Researcher: The target is a PadR family transcriptional regulator from Ignisphaera aggregans: MLDSITLVKIKGALKYVILYSIFELGRAHGYELRQYIAKLFNLKYVPSNGILYPTLHELEKEGFLISHNEGRKRVYELTSKGVDYVYTKKQEIYDTIGKIRTMFNIINRLNIDKLISVVQILWEKNVVIPNHVVEVLSKKVLEIIEILNTQLESNSKNCDINQ

The starting design is a 91-residue minibinder: DDDDDDDDDDDGGTPESRAINRFYRRLYNLVYFLAIPLLFAGGDDDDDDDDDAGERFFARLEKILKALDEGKRQGILDFDEVLRMIFEALQ

The two are predicted to dock like this:
Amino acid sequence: MLDSITLVKIKGALKYVILYSIFELGRAHGYELRQYIAKLFNLKYVPSNGILYPTLHELEKEGFLISHNEGRKRVYELTSKGVDYVYTKKQEIYDTIGKIRTMFNIINRLNIDKLISVVQILWEKNVVIPNHVVEVLSKKVLEIIEILNTQLESNSKNCDINQ
Amino acid sequence: DDDDDDDDDDDGGTPESRAINRFYRRLYNLVYFLAIPLLFAGGDDDDDDDDDAGERFFARLEKILKALDEGKRQGILDFDEVLRMIFEALQ
């Protein structure tokens, strides 16, 4: 598989989120957009403006949205090309948003967001974890996997597992 | 996850090539699964309005993906070696 497909998928998912959010809001300055996204996915924190900026810039360059300043606020709105794109891609956008909502629901209910945050800090600081701690952590992860495997076996009888 | 599409395309693939493709497809899928929550989980102790946070995130992500591409091109199936390539690329 070519290298760029995964990056395209990640950027594409974020493009869909932004386009849909601005479509729903109509005209949105940056903070309104970020608040809407946080509510859409039930996020614990409002996403930073810097996380969205590269994709907002790309969408503007591609002609899907425009921005302008109103005082100290930067306001975004869809062009007619952007509106047409949202209508044309409505099913894909909705499916992508639904999958992301499901992902965050799982992450939040299982404290995976907290685990990811700690692991990210360990990585950034090059922390070395002693082998005996690694062994304890590994055993706990195997226990979690066993519980989840039991749930997969229970749900295979229903033929309704689409997560 | 799945992947679907490429079973139709094994025009000349060897068993070794198929094993390499399967290994890297799973790594790419793992990167996708981890990147989405990290993209939105950005409550850190950086500056409040770090305008470059998104550019740094995608630049780092691109370096990770390029390291996977290089491991795939070399036919590396050793996960520890792939991790070393990723860490080296991120430095």

How does it sit?

Modeller: Every structure and effect on binding here is computed, not measured. The binder's first helix lays Y28, Y32 and A35 along target T6, K9 and I10, while F33, I36 and P37 cover target I100, M103, F104 and I107. Binder L39 and F40 meet a hydrophobic patch around target L14. The second helix sets F58, L61 and L65 against target L7, and its G54 forms a backbone hydrogen bond with target G50.

Researcher: Binder I36 touches target I10, I100 and M103, and binder P37 touches M103, F104 and I107. Would the predictions prefer I36->P + P37->E over the start?

Modeller: No, the start is predicted to bind far better. The variant finds no reliable placement. Proline may distort the helix, and glutamate brings charge to a greasy surface.

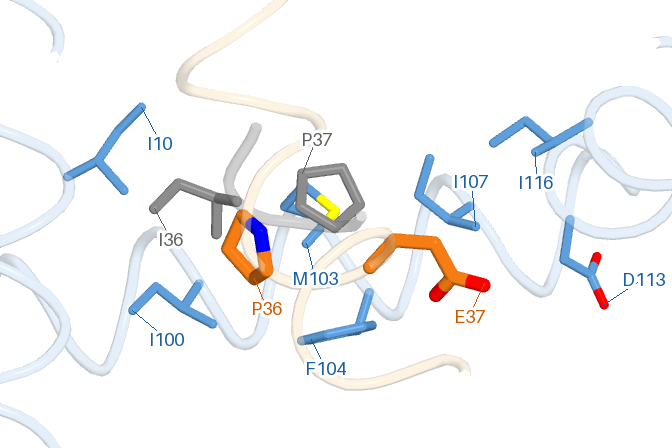
Binder I36->P + P37->E near target I10, M103, F104 and I107, with old side chains gray, new ones orange and target residues blue. Dashes in these pictures mark polar contacts in a single prediction; the text counts only contacts that most of the models share.

Researcher: How would L39->N + D50->E + I64->Q + K72->N change engagement? Binder L39 rests on target L14 and I51, D50 grazes target G50, and the others lack steady contacts.

Modeller: It greatly weakens predicted engagement, leaving no trustworthy pose. Asparagine probably suits that nonpolar patch poorly, though losing I64 could also disturb the binder's fold.

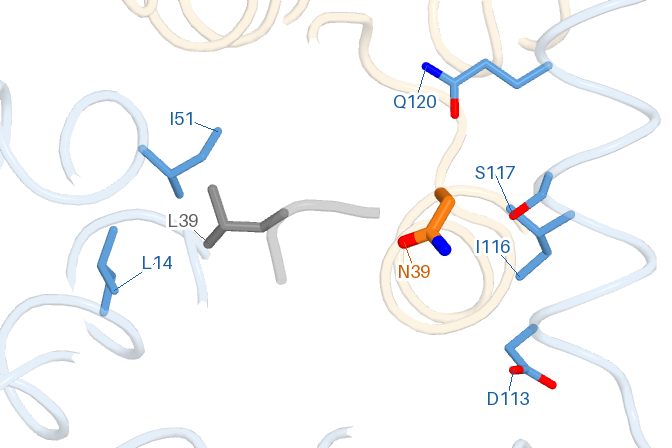
Binder L39->N, overlaid on the earlier pose, near target L14 and I51.

Researcher: Say whether D6->N + I36->N + F40->I + E55->V raises predicted binding. Binder I36 bridges target helices, and F40 sits among target L14, I37, F41, L43, P47 and F104. Binder D6 is free, and E55 skims target P54.

Modeller: It doesn't; it lowers it in the prediction. The pose shifts, N36 hydrogen-bonds to the backbone of target I10, and I40 keeps only target L14, F41 and F104. The new bond seemingly cannot repay the lost hydrophobic packing.

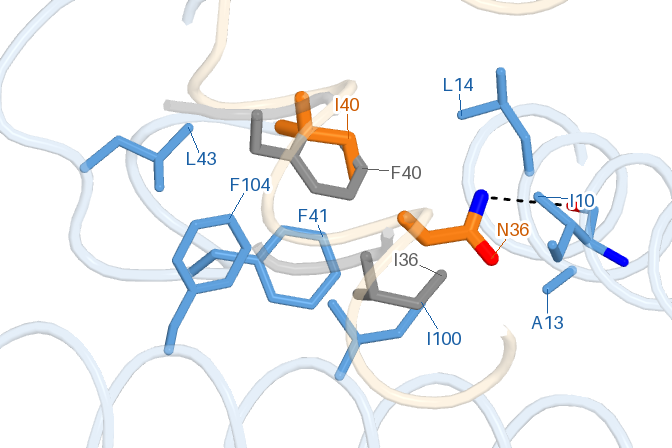
Binder I36->N + F40->I among target I10, L14, F41, I100 and F104.

Researcher: Binder Y28 leans on target T6, while L90 has no lasting contact. Would Y28->H + L90->A be preferred?

Modeller: No, neither design is predicted to bind better, so the start remains the working design. Histidine still meets target T6 and adds a hydrogen bond, apparently an even trade.

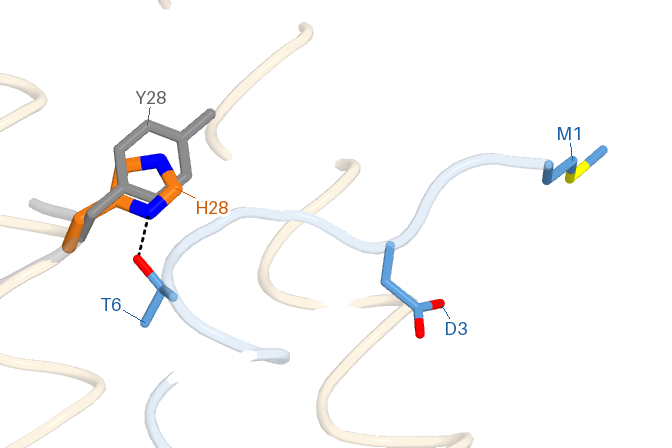
Binder Y28->H beside target M1, D3 and T6.

Researcher: How would D46->A + L61->V change engagement? Binder D46 has no steady partner, and L61 contacts target L7 and I10.

Modeller: It strengthens predicted engagement, and this becomes the working design. V61 retains only target L7, A46 stays free, and binder D51 now meets target Y53. The smaller valine might let the helix settle, but neither mutation is tested alone.

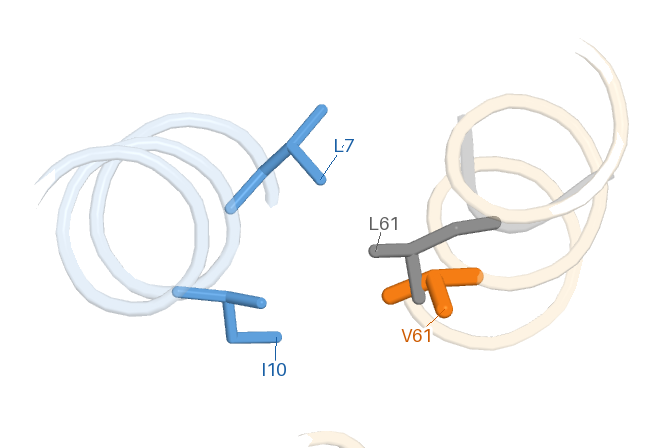
Binder L61->V beside target L7 and I10.

Researcher: Does P37->Y + K66->R raise predicted binding? Binder P37 covers target M103, F104 and I107, while K66 holds nothing steadily.

Modeller: It does in the prediction, and both mutations carry forward. Y37 lies against target F104 and I107, and R66 remains free. Binder A41 gains target F104, and binder F57 gains target I51. An aromatic ring plausibly suits this patch, and removing proline may relax the helix.

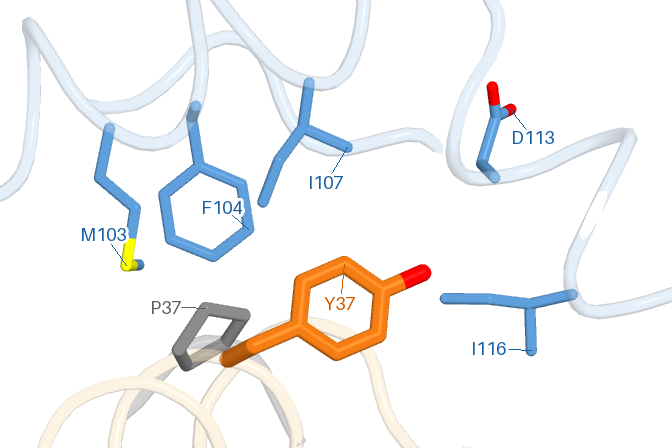
Binder P37->Y near target M103, F104 and I107.

Researcher: Binder A53, F57 and V61 touch target G50, I51 and L7 respectively. Binder D69 contacts target L2 and hydrogen-bonds to the backbone of target D3. Would A53->Y + F57->I + V61->L + D69->H be preferred?

Modeller: No, the working design is expected to bind better. Y53 reaches target I51 as I57 lets go, L61 makes only glancing contact, and H69 loses the hydrogen bond. Binder I36 and L39 also lose packing, so the cost may be spread widely.

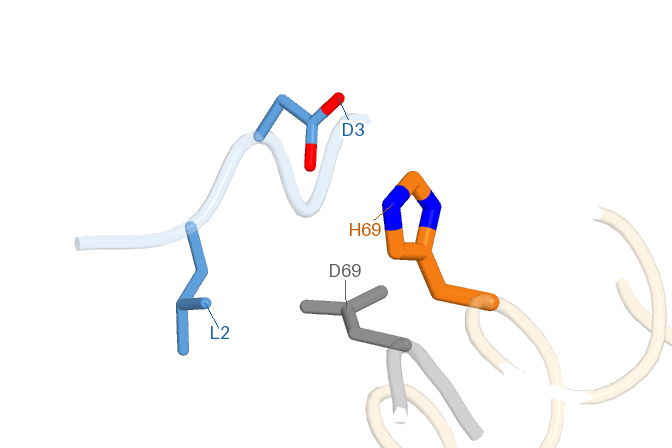
Binder D69->H beside target L2 and D3.

Researcher: How would Y37->W + F40->I change engagement? Binder Y37 meets target F104 and I107, and F40 nestles among target L14, V17, I37, F41, L43 and F104.

Modeller: It weakens modelled engagement. W37 extends to target I116, but I40 gives up target L14, V17 and I37. Isoleucine probably cannot fill the pocket as the ring does.

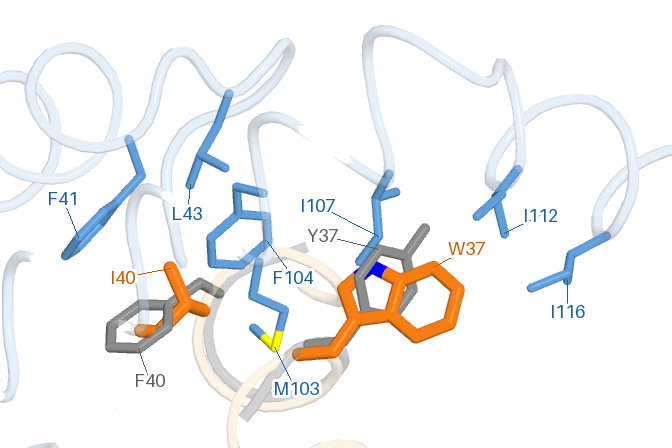
Binder Y37->W + F40->I among target F41, L43, F104, I107 and I116.

Researcher: Say whether D2->L + G43->E raises predicted binding. Binder D2 brushes target K9, and G43 has no regular contact.

Modeller: It doesn't; computed binding is flat. Neither new loop residue holds the target. Elsewhere, binder Y32 gains target A13 while binder D69 releases target D3, and such shifts may cancel.

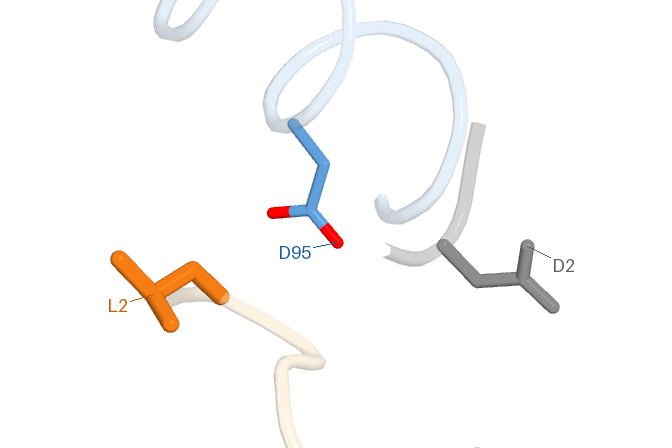
Binder D2->L near target D95, with the old binder overlaid on the new pose.

Researcher: Would Y32->F + A35->L + Y37->N + E55->D be preferred? Binder Y32 and A35 share target I10, Y37 covers target F104 and I107, and E55 grazes target P54.

Modeller: No, the working design is predicted to bind far better. No dependable pose emerges. Asparagine may leave the hydrophobic patch uncovered, or leucine may crowd target I10.

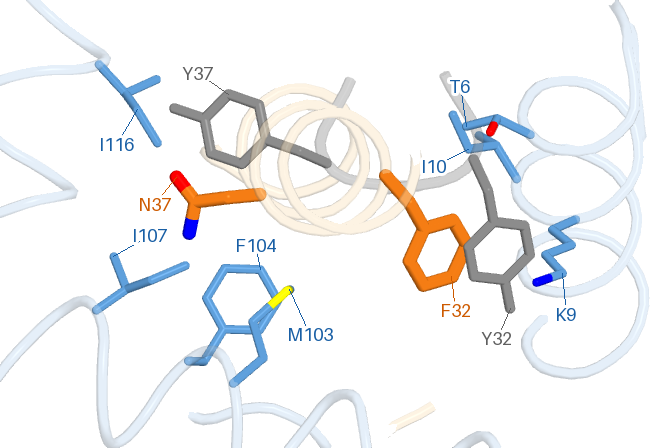
Binder Y32->F + Y37->N near target K9, I10, F104 and I107.

Researcher: Binder Y32 lies on target K9 and I10, and binder F57 on target I51. How would Y32->L + F57->Y change engagement?

Modeller: It weakens predicted engagement. Both replacements keep those partners, although binder I36 slips off target I10. The contacts do not clearly explain the drop.

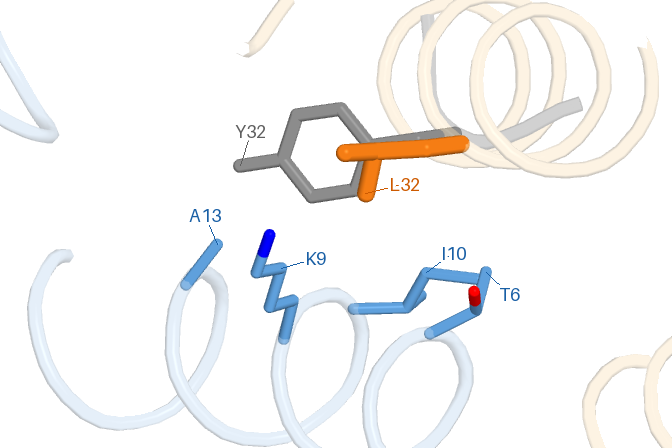
Binder Y32->L beside target T6, K9, I10 and A13.

Researcher: Does D2->E + D44->L + D45->G + E55->D raise predicted binding? Binder D2 and E55 only skim target K9 and P54 respectively, and D44 and D45 lack steady partners.

Modeller: It does in the prediction, making this the working design. E2 forms a salt bridge with target K99. The backbones of L44 and G45 hydrogen-bond to target S48, L44 meets target I51, and D55 settles on target P54. A less acidic, more flexible loop may approach more closely, though no single mutation can take the credit.

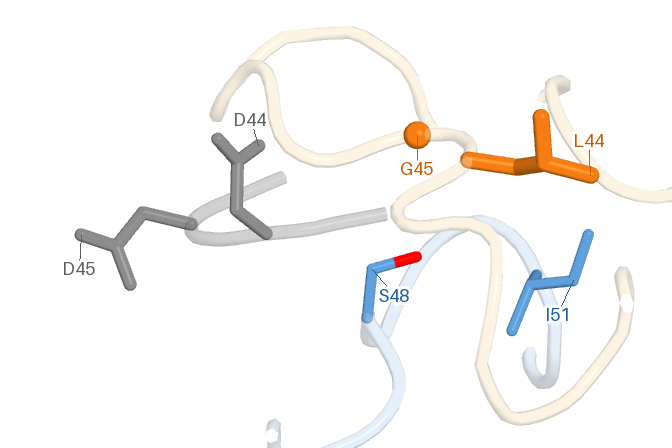
Binder D44->L + D45->G near target S48 and I51, with the old binder overlaid on the new pose.

Researcher: Binder E62 and R66 now touch target L2, with E62 also on L7. Binder Y28 grazes target T6, and F57 meets target I51. Would Y28->N + F57->L + E62->H + R66->L be preferred?

Modeller: No, the working design has better predicted binding. N28 hydrogen-bonds to target T6, but L57 and L66 disengage, and H62 keeps only target L7. The second helix probably loses too much packing.

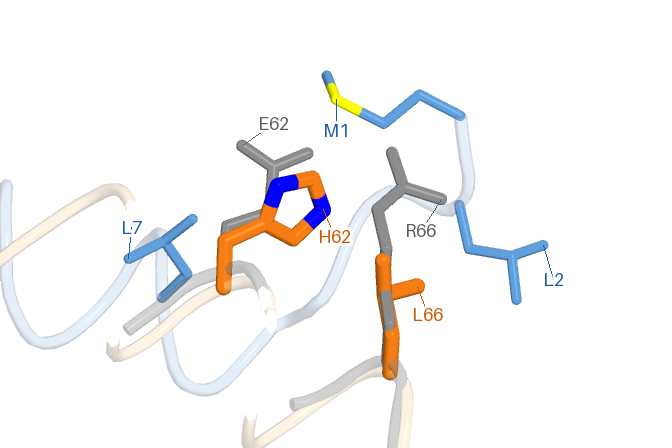
Binder E62->H + R66->L beside target M1, L2 and L7.

Researcher: How would Y28->D + F40->I + A46->H + D69->N change engagement? Binder F40 fills its pocket, D69 bonds to target D3, and Y28 and A46 brush target T6 and S48.

Modeller: It greatly weakens modelled engagement. The pose shifts, I40 loses target V17 and I37, and the other new residues scarcely reach the target. Each design carrying F40->I has fared worse, which suggests the ring matters, although other mutations always accompany it.

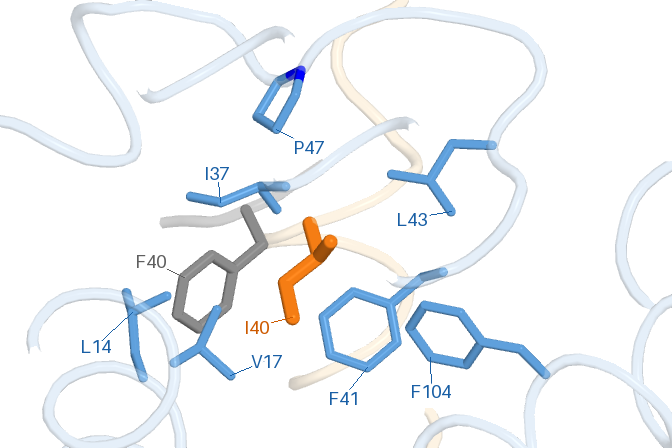
Binder F40->I among target L14, V17, I37, F41, L43 and F104.

Researcher: Say whether A41->Q + F58->L raises predicted binding. Binder A41 touches target F104, and F58 touches target K11 and L14.

Modeller: It doesn't; predicted binding falls. Q41 adds hydrogen bonds to the backbone of target K44 and Y45, but L58 trades target L14 for L7, and binder L39 loses L14 too. Uncovering that leucine may outweigh the polar gains.

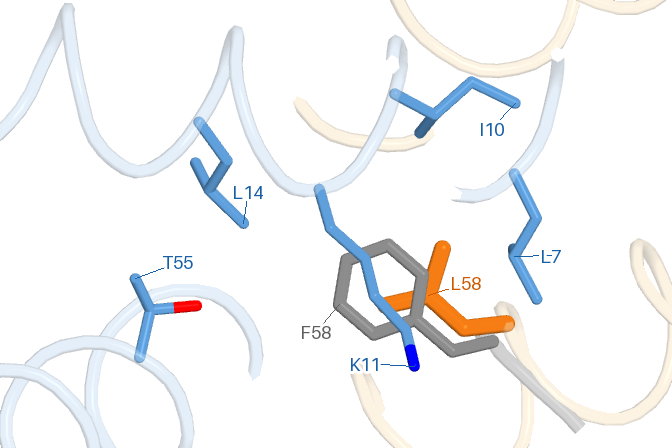
Binder F58->L near target L7, K11 and L14.

Researcher: Would L39->I + D51->P be preferred? Binder L39 spans target L14 and I51, while D51 lightly touches target N49, G50, Y53 and P54.

Modeller: No, neither is expected to bind better, so the working design stays. I39 keeps both partners and P51 rests on target Y53, while binder L44 loses its hydrogen bond. A similarly sized hydrophobic residue seems sufficient at binder position 39.

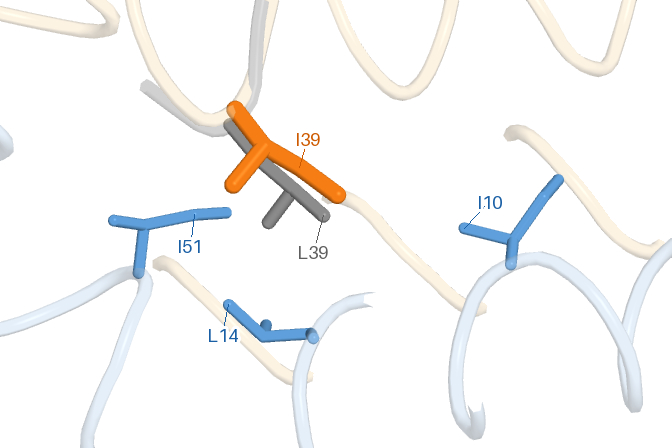
Binder L39->I beside target I10, L14 and I51.

Researcher: How would L39->A + D50->N change engagement? It replaces that same leucine and a binder aspartate grazing target G50.

Modeller: It weakens predicted engagement. A39 hardly reaches target L14 and I51, and N50 remains marginal. Alanine is probably too short to bridge the patch.

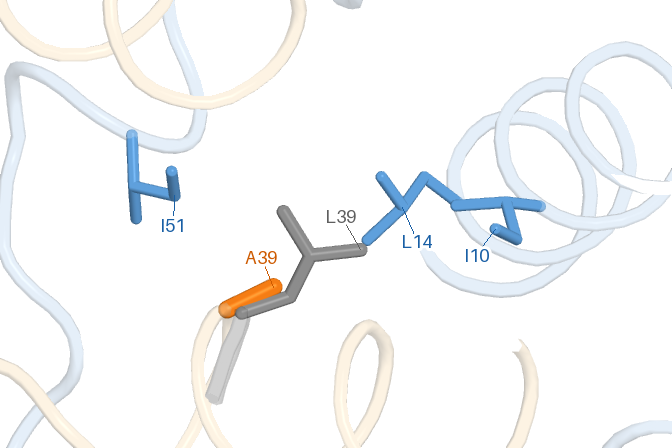
Binder L39->A beside target I10, L14 and I51.

Researcher: Does D51->E + D69->E raise predicted binding? Binder D51 skims the surface around target G50, and D69 bonds to the backbone of target D3 despite their like charges.

Modeller: It doesn't; computed binding drops. E51 stays peripheral, while E69 loses the hydrogen bond yet remains near target D3. The longer side chain may keep the repulsion without the compensating bond.

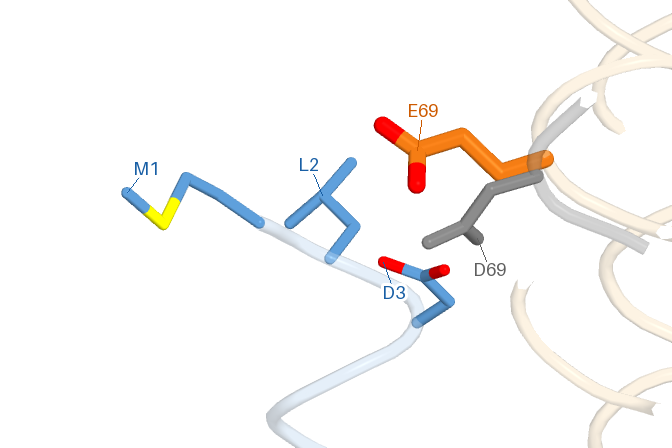
Binder D69->E beside target M1, L2 and D3.

Researcher: Which design is best overall?

Modeller: The one carrying D2->E + P37->Y + D44->L + D45->G + D46->A + E55->D + L61->V + K66->R. It has a confidently modelled interface and is predicted to bind far better than the start: DEDDDDDDDDDGGTPESRAINRFYRRLYNLVYFLAIYLLFAGGLGADDDDDDAGDRFFARVEKILRALDEGKRQGILDFDEVLRMIFEALQ

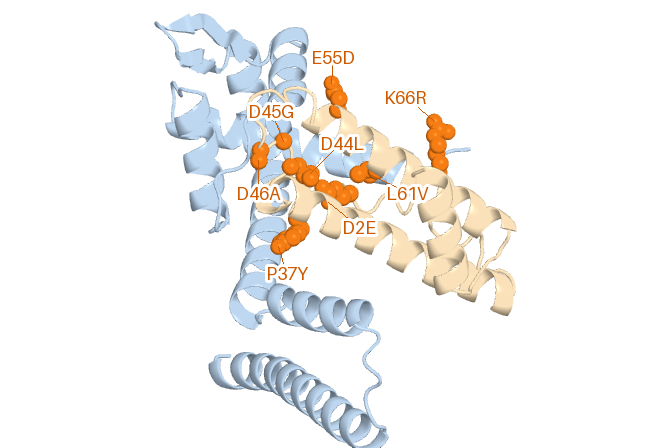
The final complex, with the target pale blue, the binder pale orange and side chains that differ from the start as orange spheres.

Researcher: What does this target want from a binder?

Modeller: The predictions favor a hydrophobic face on the first helix: binder I36 between target I10, I100 and M103, tyrosine at 37 against target F104 and I107, leucine or isoleucine at 39 across target L14 and I51, and phenylalanine at 40 reaching target V17 and I37.

Around that core, they favor aromatic binder residues Y32, F57 and F58, a compact V61, and a less acidic loop whose backbone can bond to target S48. At the edges, binder E2 pairs with target K99, binder E62 and R66 cover target L2, and the short binder D69 fits the backbone of target D3.

They disfavor small polar or charged residues on the hydrophobic face, shrinking binder positions 39 or 40, and giving up packing for extra hydrogen bonds. Because the mutations come in groups, each preference remains an inference.